Editing a minibinder against an alpha/beta hydrolase fold protein

The target is an alpha/beta hydrolase fold-3 domain-containing protein from Pseudomonadota, possibly a single domain of it. Its binding site combines an exposed strand, neighboring loops and a largely nonpolar helical surface.

Target sequence: MLATDWPAYDATLPKNLVRAAYAISGLFDLEPLVGTSVNKALGLDRAAARSASPLFWKAPAGATLDAVVGGNESSEYHRQSRTIVDVWGKAGVATQFDVVTDANHFTAIAPLADPGSAMVARLTQLRQI

Starting minibinder, 70 residues: QNRIVVVQNQFPPPDPDEFFDDDDFEFGFVEAVVFDDDDNLTITLVLGGFRYTVVIDEDGNALRATKRRV

Modelled complex:
Amino acid sequence: MLATDWPAYDATLPKNLVRAAYAISGLFDLEPLVGTSVNKALGLDRAAARSASPLFWKAPAGATLDAVVGGNESSEYHRQSRTIVDVWGKAGVATQFDVVTDANHFTAIAPLADPGSAMVARLTQLRQI
Amino acid sequence: QNRIVVVQNQFPPPDPDEFFDDDDFEFGFVEAVVFDDDDNLTITLVLGGFRYTVVIDEDGNALRATKRRV
């Protein structure tokens, strides 16, 4: 693709989650975004936001979800991850919540650049499930 | 064989009162997380003007870790 807008649906899990998802700074409840400037790119009304929100899907029992957030990210990003870990975890998803110390919204991915990081180790481990 | 999906939210935080923007905007995104036919994990990401490539074998050994200015 020559045109690279940041696609709205990169903000959430794919609808066809197959075995495991590793979500960095994920959004799982899109209703709070409807009234924000982010929605200019998303174009959601509240019903569409809810439909696209993994938090309200039938939880994929037996799957794995790792939710990861940077320590310096907003309370809303932390709430989003903690909430889906709790809700999906109670519904039979194997969930894990991790914080990347001192990371902001963009530097939360930085451990992926370090082959010795816990983040890379976790991805290697997830291959085996 | 889509065993793992890595999802990264690239949008700015939805709350305008986010607690920091003290760092210059460090644009970052994951380009790929791929397991090949030999179960090697290849990770590529762009962060802070650099492209990083990490390749891990099935035993967790680093086969490659490079950093190139974008």
């Amino acid at each position: 693709m020559l045109a690279t807008d940041w696609p709205a649906y990169d903000a959430t899990l794919p609808k066809n989650l197959v075995r495991a998802a590793y979500a960095i700074s994920g959004l799982f409840d899109l209703e709070p975004l409807v009234g924000t400037s982010v929605n200019k790119a998303l174009g959601l009304d509240r019903a569409a936001a809810r439909s696209a929100s993994p938090l309200f899907w039938k939880a994929p029992a037996g799957a794995t979800l790792d939710a990861v957030v940077g320590g310096n990210e907003s309370s809303e990003y932390h709430r989003q991850s903690r909430t889906i870990v709790d809700v999906w975890g109670k519904a039979g998803v194997a969930t894990q919540f991790d914080v990347v110390t001192d990371a902001n919204h963009f530097t939360a991915i930085a451990p992926l650049a370090d082959p010795g990081s816990a983040m890379v180790a976790r991805l290697t481990q997830l291959r085996q499930i | 064989q889509n065993r793992i999906v890595v999802v990264q939210n690239q949008f700015p935080p939805p709350d305008p009162d986010e607690f920091f923007d003290d760092d210059d905007f460090e644009f970052g995104f994951v380009e790929a997380v791929v397991f090949d036919d030999d179960d090697n994990l290849t990770i590529t990401l762009v962060l802070g003007g650099f492209r990083y490539t990490v390749v891990i074998d099935e035993d967790g050994n680093a086969l490659r870790a490079t950093k190139r200015r974008v």

None of these binders has been made or tested; all structures and binding effects are predictions.

Initially, the binder's first strand pairs with the target backbone from Ala20 to Ile24, the following loop reaches target Tyr77 and His105, and later strands cover the target from Ile109 to Arg127. Edits always name binder residues. Each mutant is built from, and compared with, the parent, meaning the best design so far.

The first mutant is Glu18Asp + Leu47Phe + Ile56Phe + Gly60Asn. In the binder's loops, Glu18 hydrogen-bonds to target Ser74 and Gly60 grazes target Thr124. On its strands, Leu47 meets target Ala110, and Ile56 meets target Pro115 and Val120. Predicted affinity is far lower. No reliable binding mode emerges, perhaps because the phenylalanines are too bulky together.

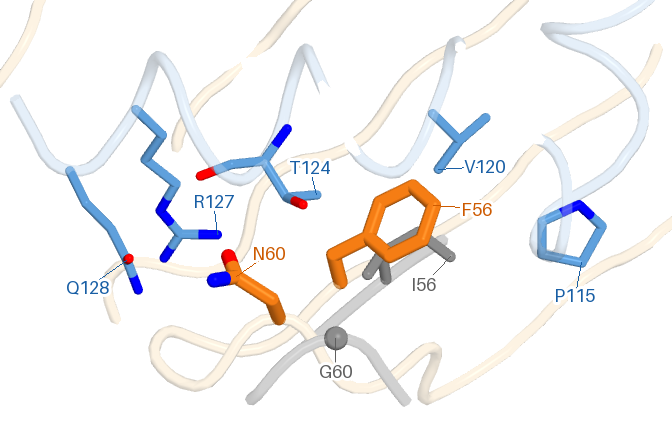
Ile56Phe + Gly60Asn near target Pro115, Val120 and Thr124, with old side chains gray, new ones orange and target residues blue. Here and below, any dashes link polar atoms that lie close in one sampled model; some don't hold up in repeat predictions, and the text doesn't count them.

Pro12Phe + Ile43Gly + Glu58Val changes a strand isoleucine lying against target Leu112 and Val120, and two loop residues whose backbones bond to target Tyr77 and Arg127, respectively. The combination is predicted to impair binding severely. The binder cannot be placed with confidence; glycine plausibly both empties a hydrophobic contact and loosens the strand.

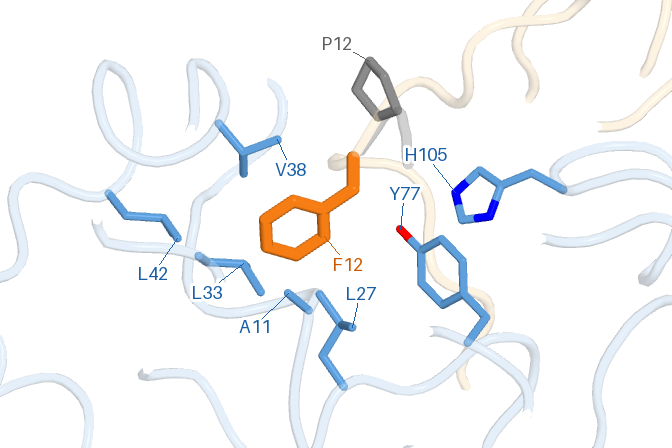
Pro12Phe laid onto the parent's pose, near target Val38, Tyr77 and His105.

Phe20His alters a loop residue with no lasting target contact. Predicted affinity is essentially unchanged, and the parent stays. Histidine finds no partner either, which probably explains the indifference.

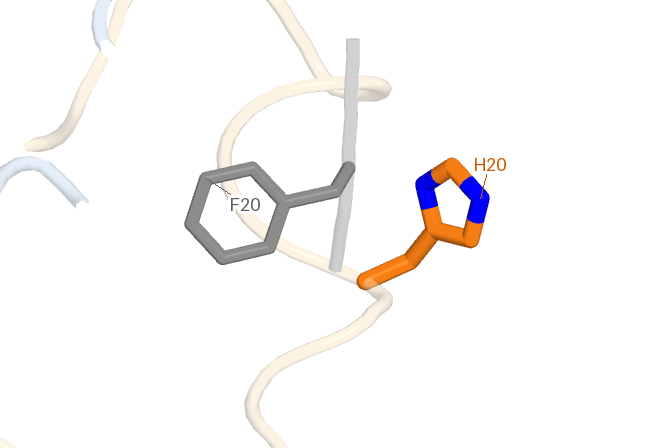
Phe20His, with the parent laid onto the new pose and no target residue close enough to draw.

Next comes Ile4Glu + Val7Ser + Asn9Val. On the first strand, Ile4 rests against target Leu126 and Arg127, and Val7 pairs with target Tyr22 and Ile24. Just beyond, Asn9 hydrogen-bonds to target Ile24, Ser25, Tyr77 and His105. Predicted affinity is lower. The binder shifts, strand pairing shortens, and Val9 keeps only the backbone bond to target His105. Polar side chains seem poorly suited to this strand, and valine cannot supply asparagine's side-chain bonds.

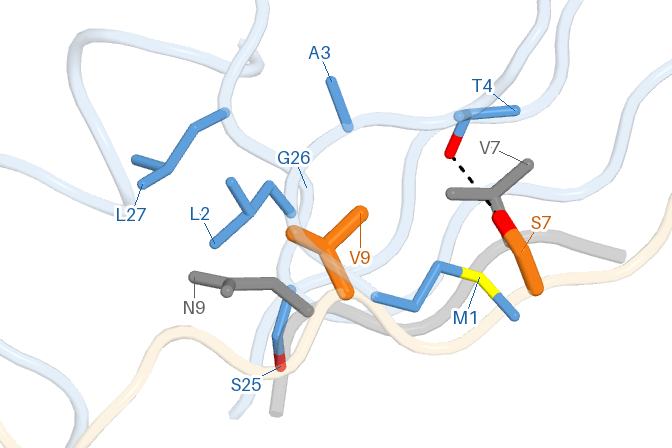
Asn9Val + Val7Ser near target Met1 to Thr4 and Ser25 to Leu27.

Phe29Trp enlarges a second-strand residue that only brushes target Ile109. Predicted binding is about the same, so the edit is not kept. Tryptophan makes equally slight contact, suggesting that the larger ring has little to reach.

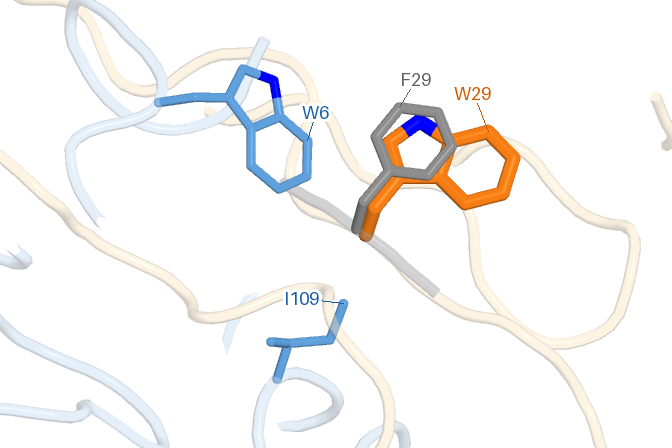
Phe29Trp with target Trp6 and Ile109.

Val54Asn replaces a fourth-strand valine that sits against target Ala113 and Pro115. This edit is predicted to improve binding, and the mutant becomes the parent. Asparagine still touches target Pro115 and adds hydrogen bonds to the backbone of target Leu112 and Ala113. Backbone groups at the end of a helix often lack partners, and a short amide probably satisfies them here.

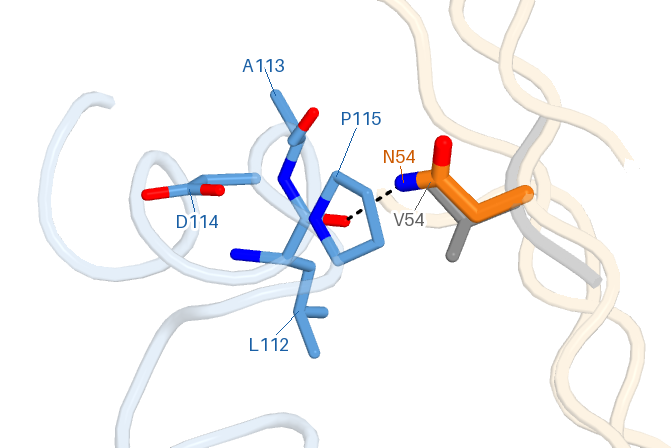
Val54Asn beside target Leu112, Ala113 and Pro115.

In Gln8Ser + Phe29Tyr + Ala32Ser, all on strands, Gln8 starts against target Ile109, Phe29 skims that residue, and Ala32 has no steady contact. Predicted affinity is higher, and all three edits carry forward. None of the new residues makes a firm contact, although binder Ile4 now meets target Ala20 and binder Val7 meets target Ala23. A smaller residue at position 8 may let the strand settle, but no edit can be credited alone.

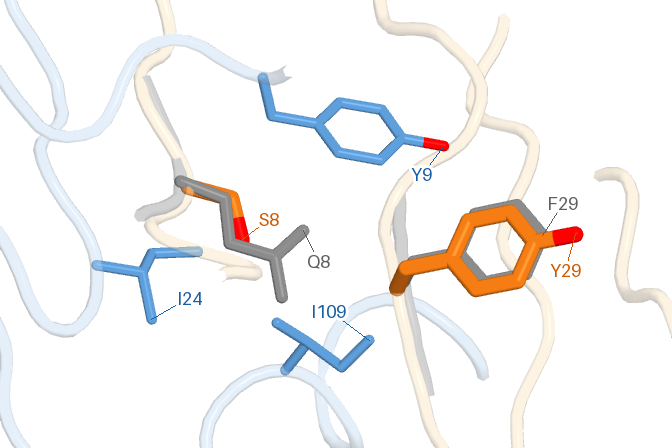
Gln8Ser + Phe29Tyr with target Tyr9, Ile24 and Ile109.

Asn9Asp + Gln10Asp + Ile43Met changes the hydrogen-bonding loop asparagine, its neighbor touching target Tyr9, and the isoleucine on target Leu112 and Val120. Predicted affinity falls sharply. Met43 keeps both partners, but Asp9 holds only target His105 and Asp10 loses steady contact. The cost of burying two adjacent negative charges is a likely cause.

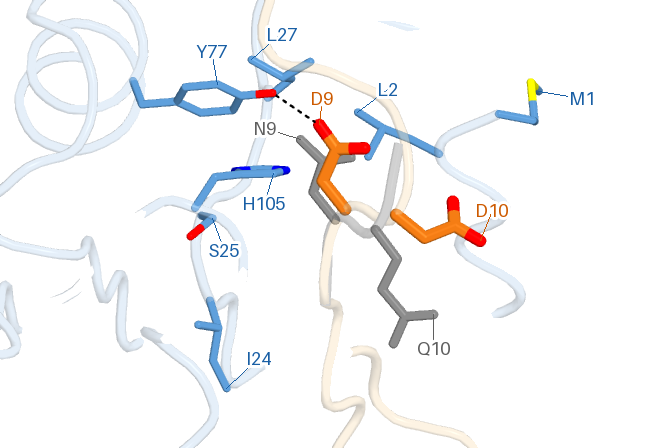
Asn9Asp + Gln10Asp near target Ser25, Tyr77 and His105.

Ile4Val + Pro12Tyr + Asp24Ala + Tyr29Phe spans strands and loop. Ile4 contacts target Ala20 and Leu126, Pro12 grazes target Trp6 and Val38, Asp24 has no steady partner, and Tyr29 brushes target Ile109. Together the edits are predicted to improve binding, giving a new parent. The pose shifts, Tyr12 lies against target Ala11, Val38, Ala41 and Leu42, and binder Gln10 gains hydrogen bonds to target Ser25 and His105. Covering that nonpolar patch with a ring is the likeliest benefit, since contacts at the other edited positions hardly change, but the tyrosine is not tested alone.

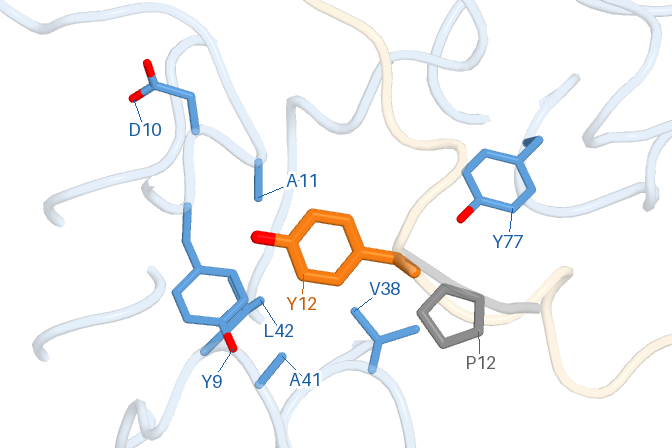
Pro12Tyr with target Ala11, Val38, Ala41 and Leu42.

Asp21Gly + Phe29Ala + Phe35Ile + Tyr52Phe alters a loop residue without steady contact and three strand aromatics, which respectively graze target Ile109 and touch target Arg127 and Ala113. Predicted affinity is much lower. Those contacts persist, yet the binder moves and its Asn9 and Gln10 lose bonds to target Ser25. Local contacts do not explain this; the aromatics may support the binder's own fold.

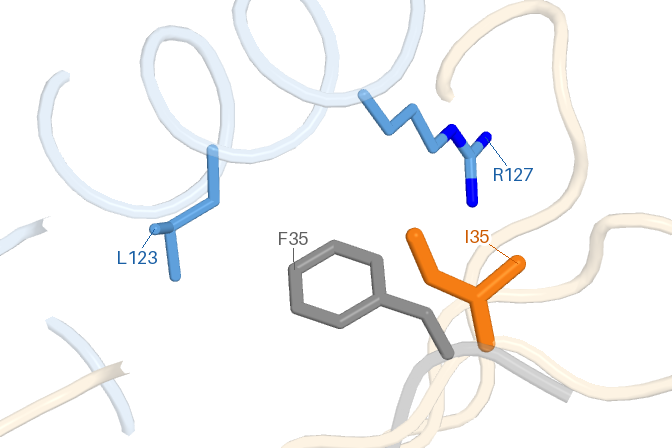
Phe35Ile beside target Leu123 and Arg127.

In Val4Leu + Val5Arg + Glu18Pro, Val4 starts against target Ala20 and Leu126, Val5 lies on target Pro14 and Val18, and Glu18 now lacks a steady partner. The set is predicted to impair binding. Leu4 adds target Ala21, while Arg5 keeps its backbone pairing but loses target Val18. Valine may suit this nonpolar spot better, though proline could also distort the loop.

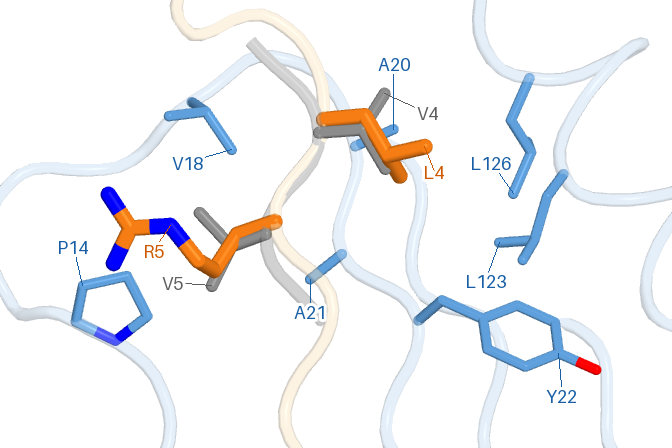
Val5Arg + Val4Leu near target Pro14, Val18, Ala20 and Leu126.

Asn9Gln + Tyr12Phe + Pro14Val + Asp59Leu edits only loops. Asn9 bonds to the backbone of target Ala11 and Ser25, Tyr12 covers the patch around target Val38, binder Pro14 contacts target Ser74, His105 and Phe106, and Asp59 has no steady contact. Predicted affinity drops. In a shifted pose, Gln9 loses both of those bonds and Phe12 merely grazes target Val38. Amide length, the tyrosine hydroxyl and proline's stiffness may each help seat the loop.

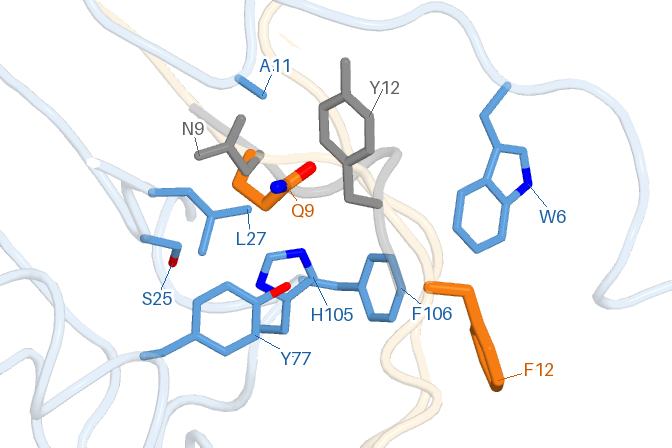
Asn9Gln + Tyr12Phe near target Ala11, Ser25 and His105.

Val4Lys + Phe11Met + Phe29Asn + Asn54Tyr replaces the valine on target Ala20 and Leu126, two phenylalanines with little target contact, and the asparagine bonded to target Leu112 and Ala113. A large loss of affinity is predicted. No dependable pose remains. Tyrosine probably cannot reproduce the amide's close bonds, and lysine brings charge to a nonpolar contact.

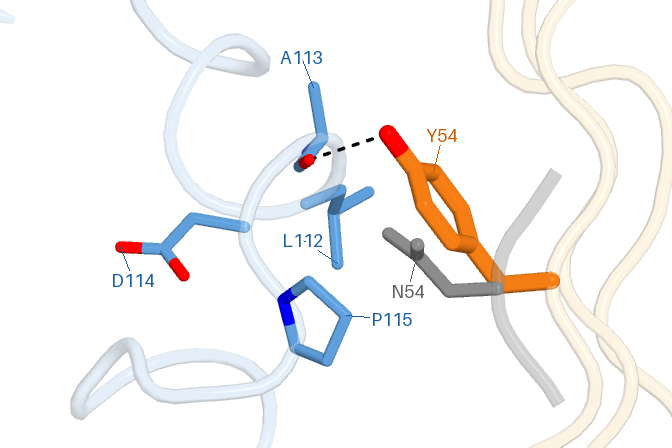
Asn54Tyr beside target Leu112, Ala113 and Pro115.

Ser8Ala removes a hydroxyl from a first-strand residue that lightly touches target Asp10 and Ile24. It is predicted to impair binding. Alanine also makes only glancing contacts, but binder Asn9 trades its bond to target Ala11 for one to target Tyr77, and binder Gln10 loses its bonds to target Ser25 and His105. Serine therefore seems to act indirectly, by organizing the loop that follows.

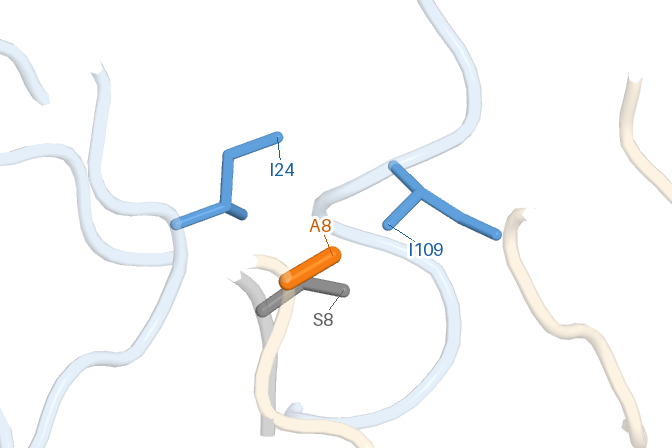
Ser8Ala with target Ile24 and Ile109.

Asn9Asp + Tyr12Asp + Leu47Met + Tyr52Leu changes the loop residues engaging target Ser25 and Val38, plus strand residues on target Ala110 and Ala113. Predicted affinity is far below the parent's. The complex cannot be modelled confidently. As with the earlier aspartate pair, carboxylates in this part of the loop are likely costly to bury.

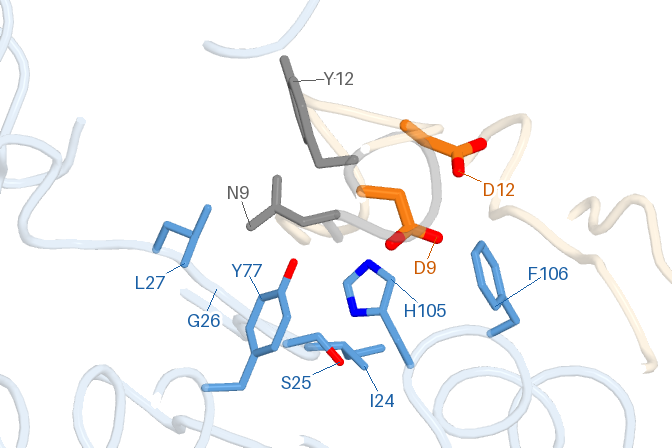
Asn9Asp + Tyr12Asp near target Ser25, Leu27, Tyr77 and His105.

In Val7Ile + Tyr12Glu + Asp39Phe + Leu47Ile, Val7 starts against target Thr12 and Ala23, Tyr12 on the nonpolar patch, Asp39 just within reach of target Arg127, and Leu47 on target Ala110. The mutant is predicted to impair binding greatly. All three strand replacements gain contacts, but Glu12 leaves the patch for target Phe106, and nearby loop hydrogen bonds disappear. Extra packing elsewhere apparently cannot compensate for a disrupted loop.

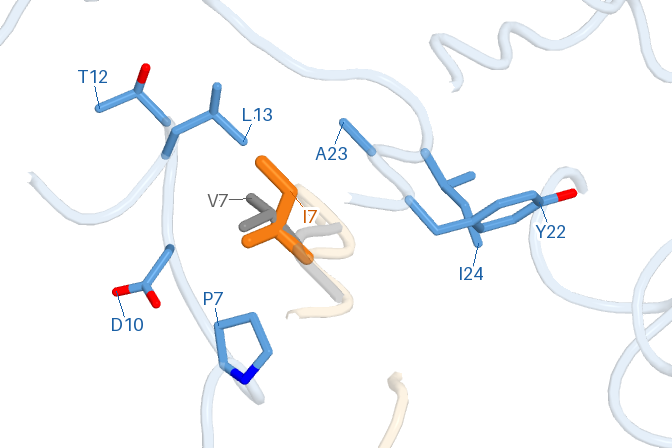
Val7Ile among target Thr12, Leu13 and Ala23.

Arg3Thr + Phe11Tyr + Asn40Glu + Leu47Phe follows. Arg3 pairs with the backbone of target Ala20, Phe11 has no steady partner, Asn40 skims target Arg127, and Leu47 touches target Ala110. Predicted affinity is lower. Thr3 keeps the pairing, the Glu40 backbone bonds to target Arg127, and Phe47 adds target Thr107, so the contacts do not explain the loss.

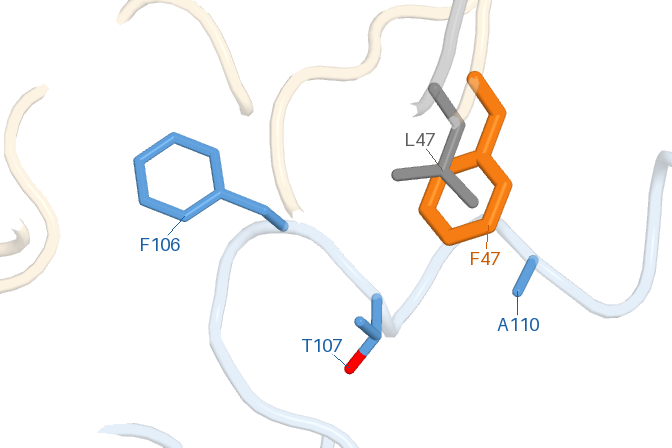
Leu47Phe with target Phe106, Thr107 and Ala110.

In Asp21Tyr + Phe25Leu + Val30Phe + Glu58Lys, Asp21 has no steady contact, loop residue Phe25 meets target Phe106, strand residue Val30 meets target Ile109, and Glu58 grazes target Thr124 and Gln128. Predicted affinity declines steeply. Leu25 loses its partner, the pose shifts, and binder Asn9 loses bonds to target Ala11 and Ser25. Phe30 still touches target Ile109, and its bulk may push the binder out of place.

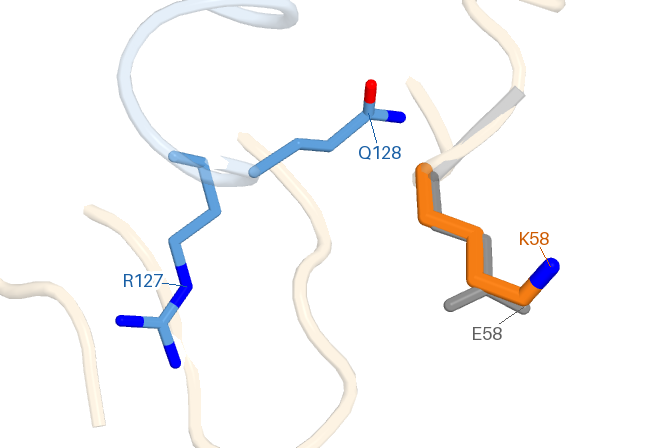
Glu58Lys beside target Arg127 and Gln128.

The best design is the parent carrying Ile4Val + Gln8Ser + Pro12Tyr + Asp24Ala + Ala32Ser + Val54Asn, with position 29 back to phenylalanine. Its predicted affinity is far higher than the starting design's, and its interface is modelled with confidence.

Final sequence: QNRVVVVSNQFYPPDPDEFFDDDAFEFGFVESVVFDDDDNLTITLVLGGFRYTNVIDEDGNALRATKRRV

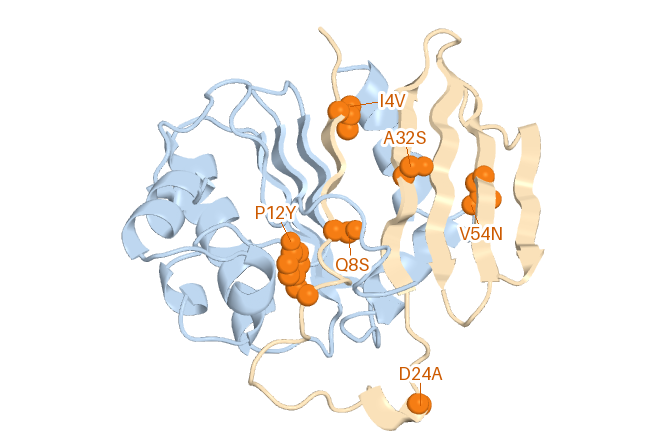
The final complex, with the target pale blue, the binder pale orange and side chains that differ from the start as orange spheres.

The predictions favor a binder whose first strand pairs with target Ala20 to Ile24 and carries compact nonpolar side chains, here valines, at positions 4, 5 and 7. They favor serine at position 8, followed by Asn9 and Gln10 hydrogen-bonding around target Ser25 and His105, and Tyr12 covering target Val38, Ala41 and Leu42. On the sheet, binder Val30, Leu41, Ile43, Leu45, Leu47 and Ile56 supply aliphatic packing, while Asn54 bonds to the backbone of target Leu112 and Ala113. Only Asn54 and Ser8 are supported by single edits; the other preferences are inferred from combinations and contacts.

Binder positions 20 and 29 tolerate the ring swaps tried. The predictions disfavor combinations that put acids at positions 9, 10 or 12, charges on the first strand, glycine at 43, or bulky rings at 30, 47, 54 or 56. They also disfavor changes that unseat the loop after the first strand, even when new contacts appear elsewhere.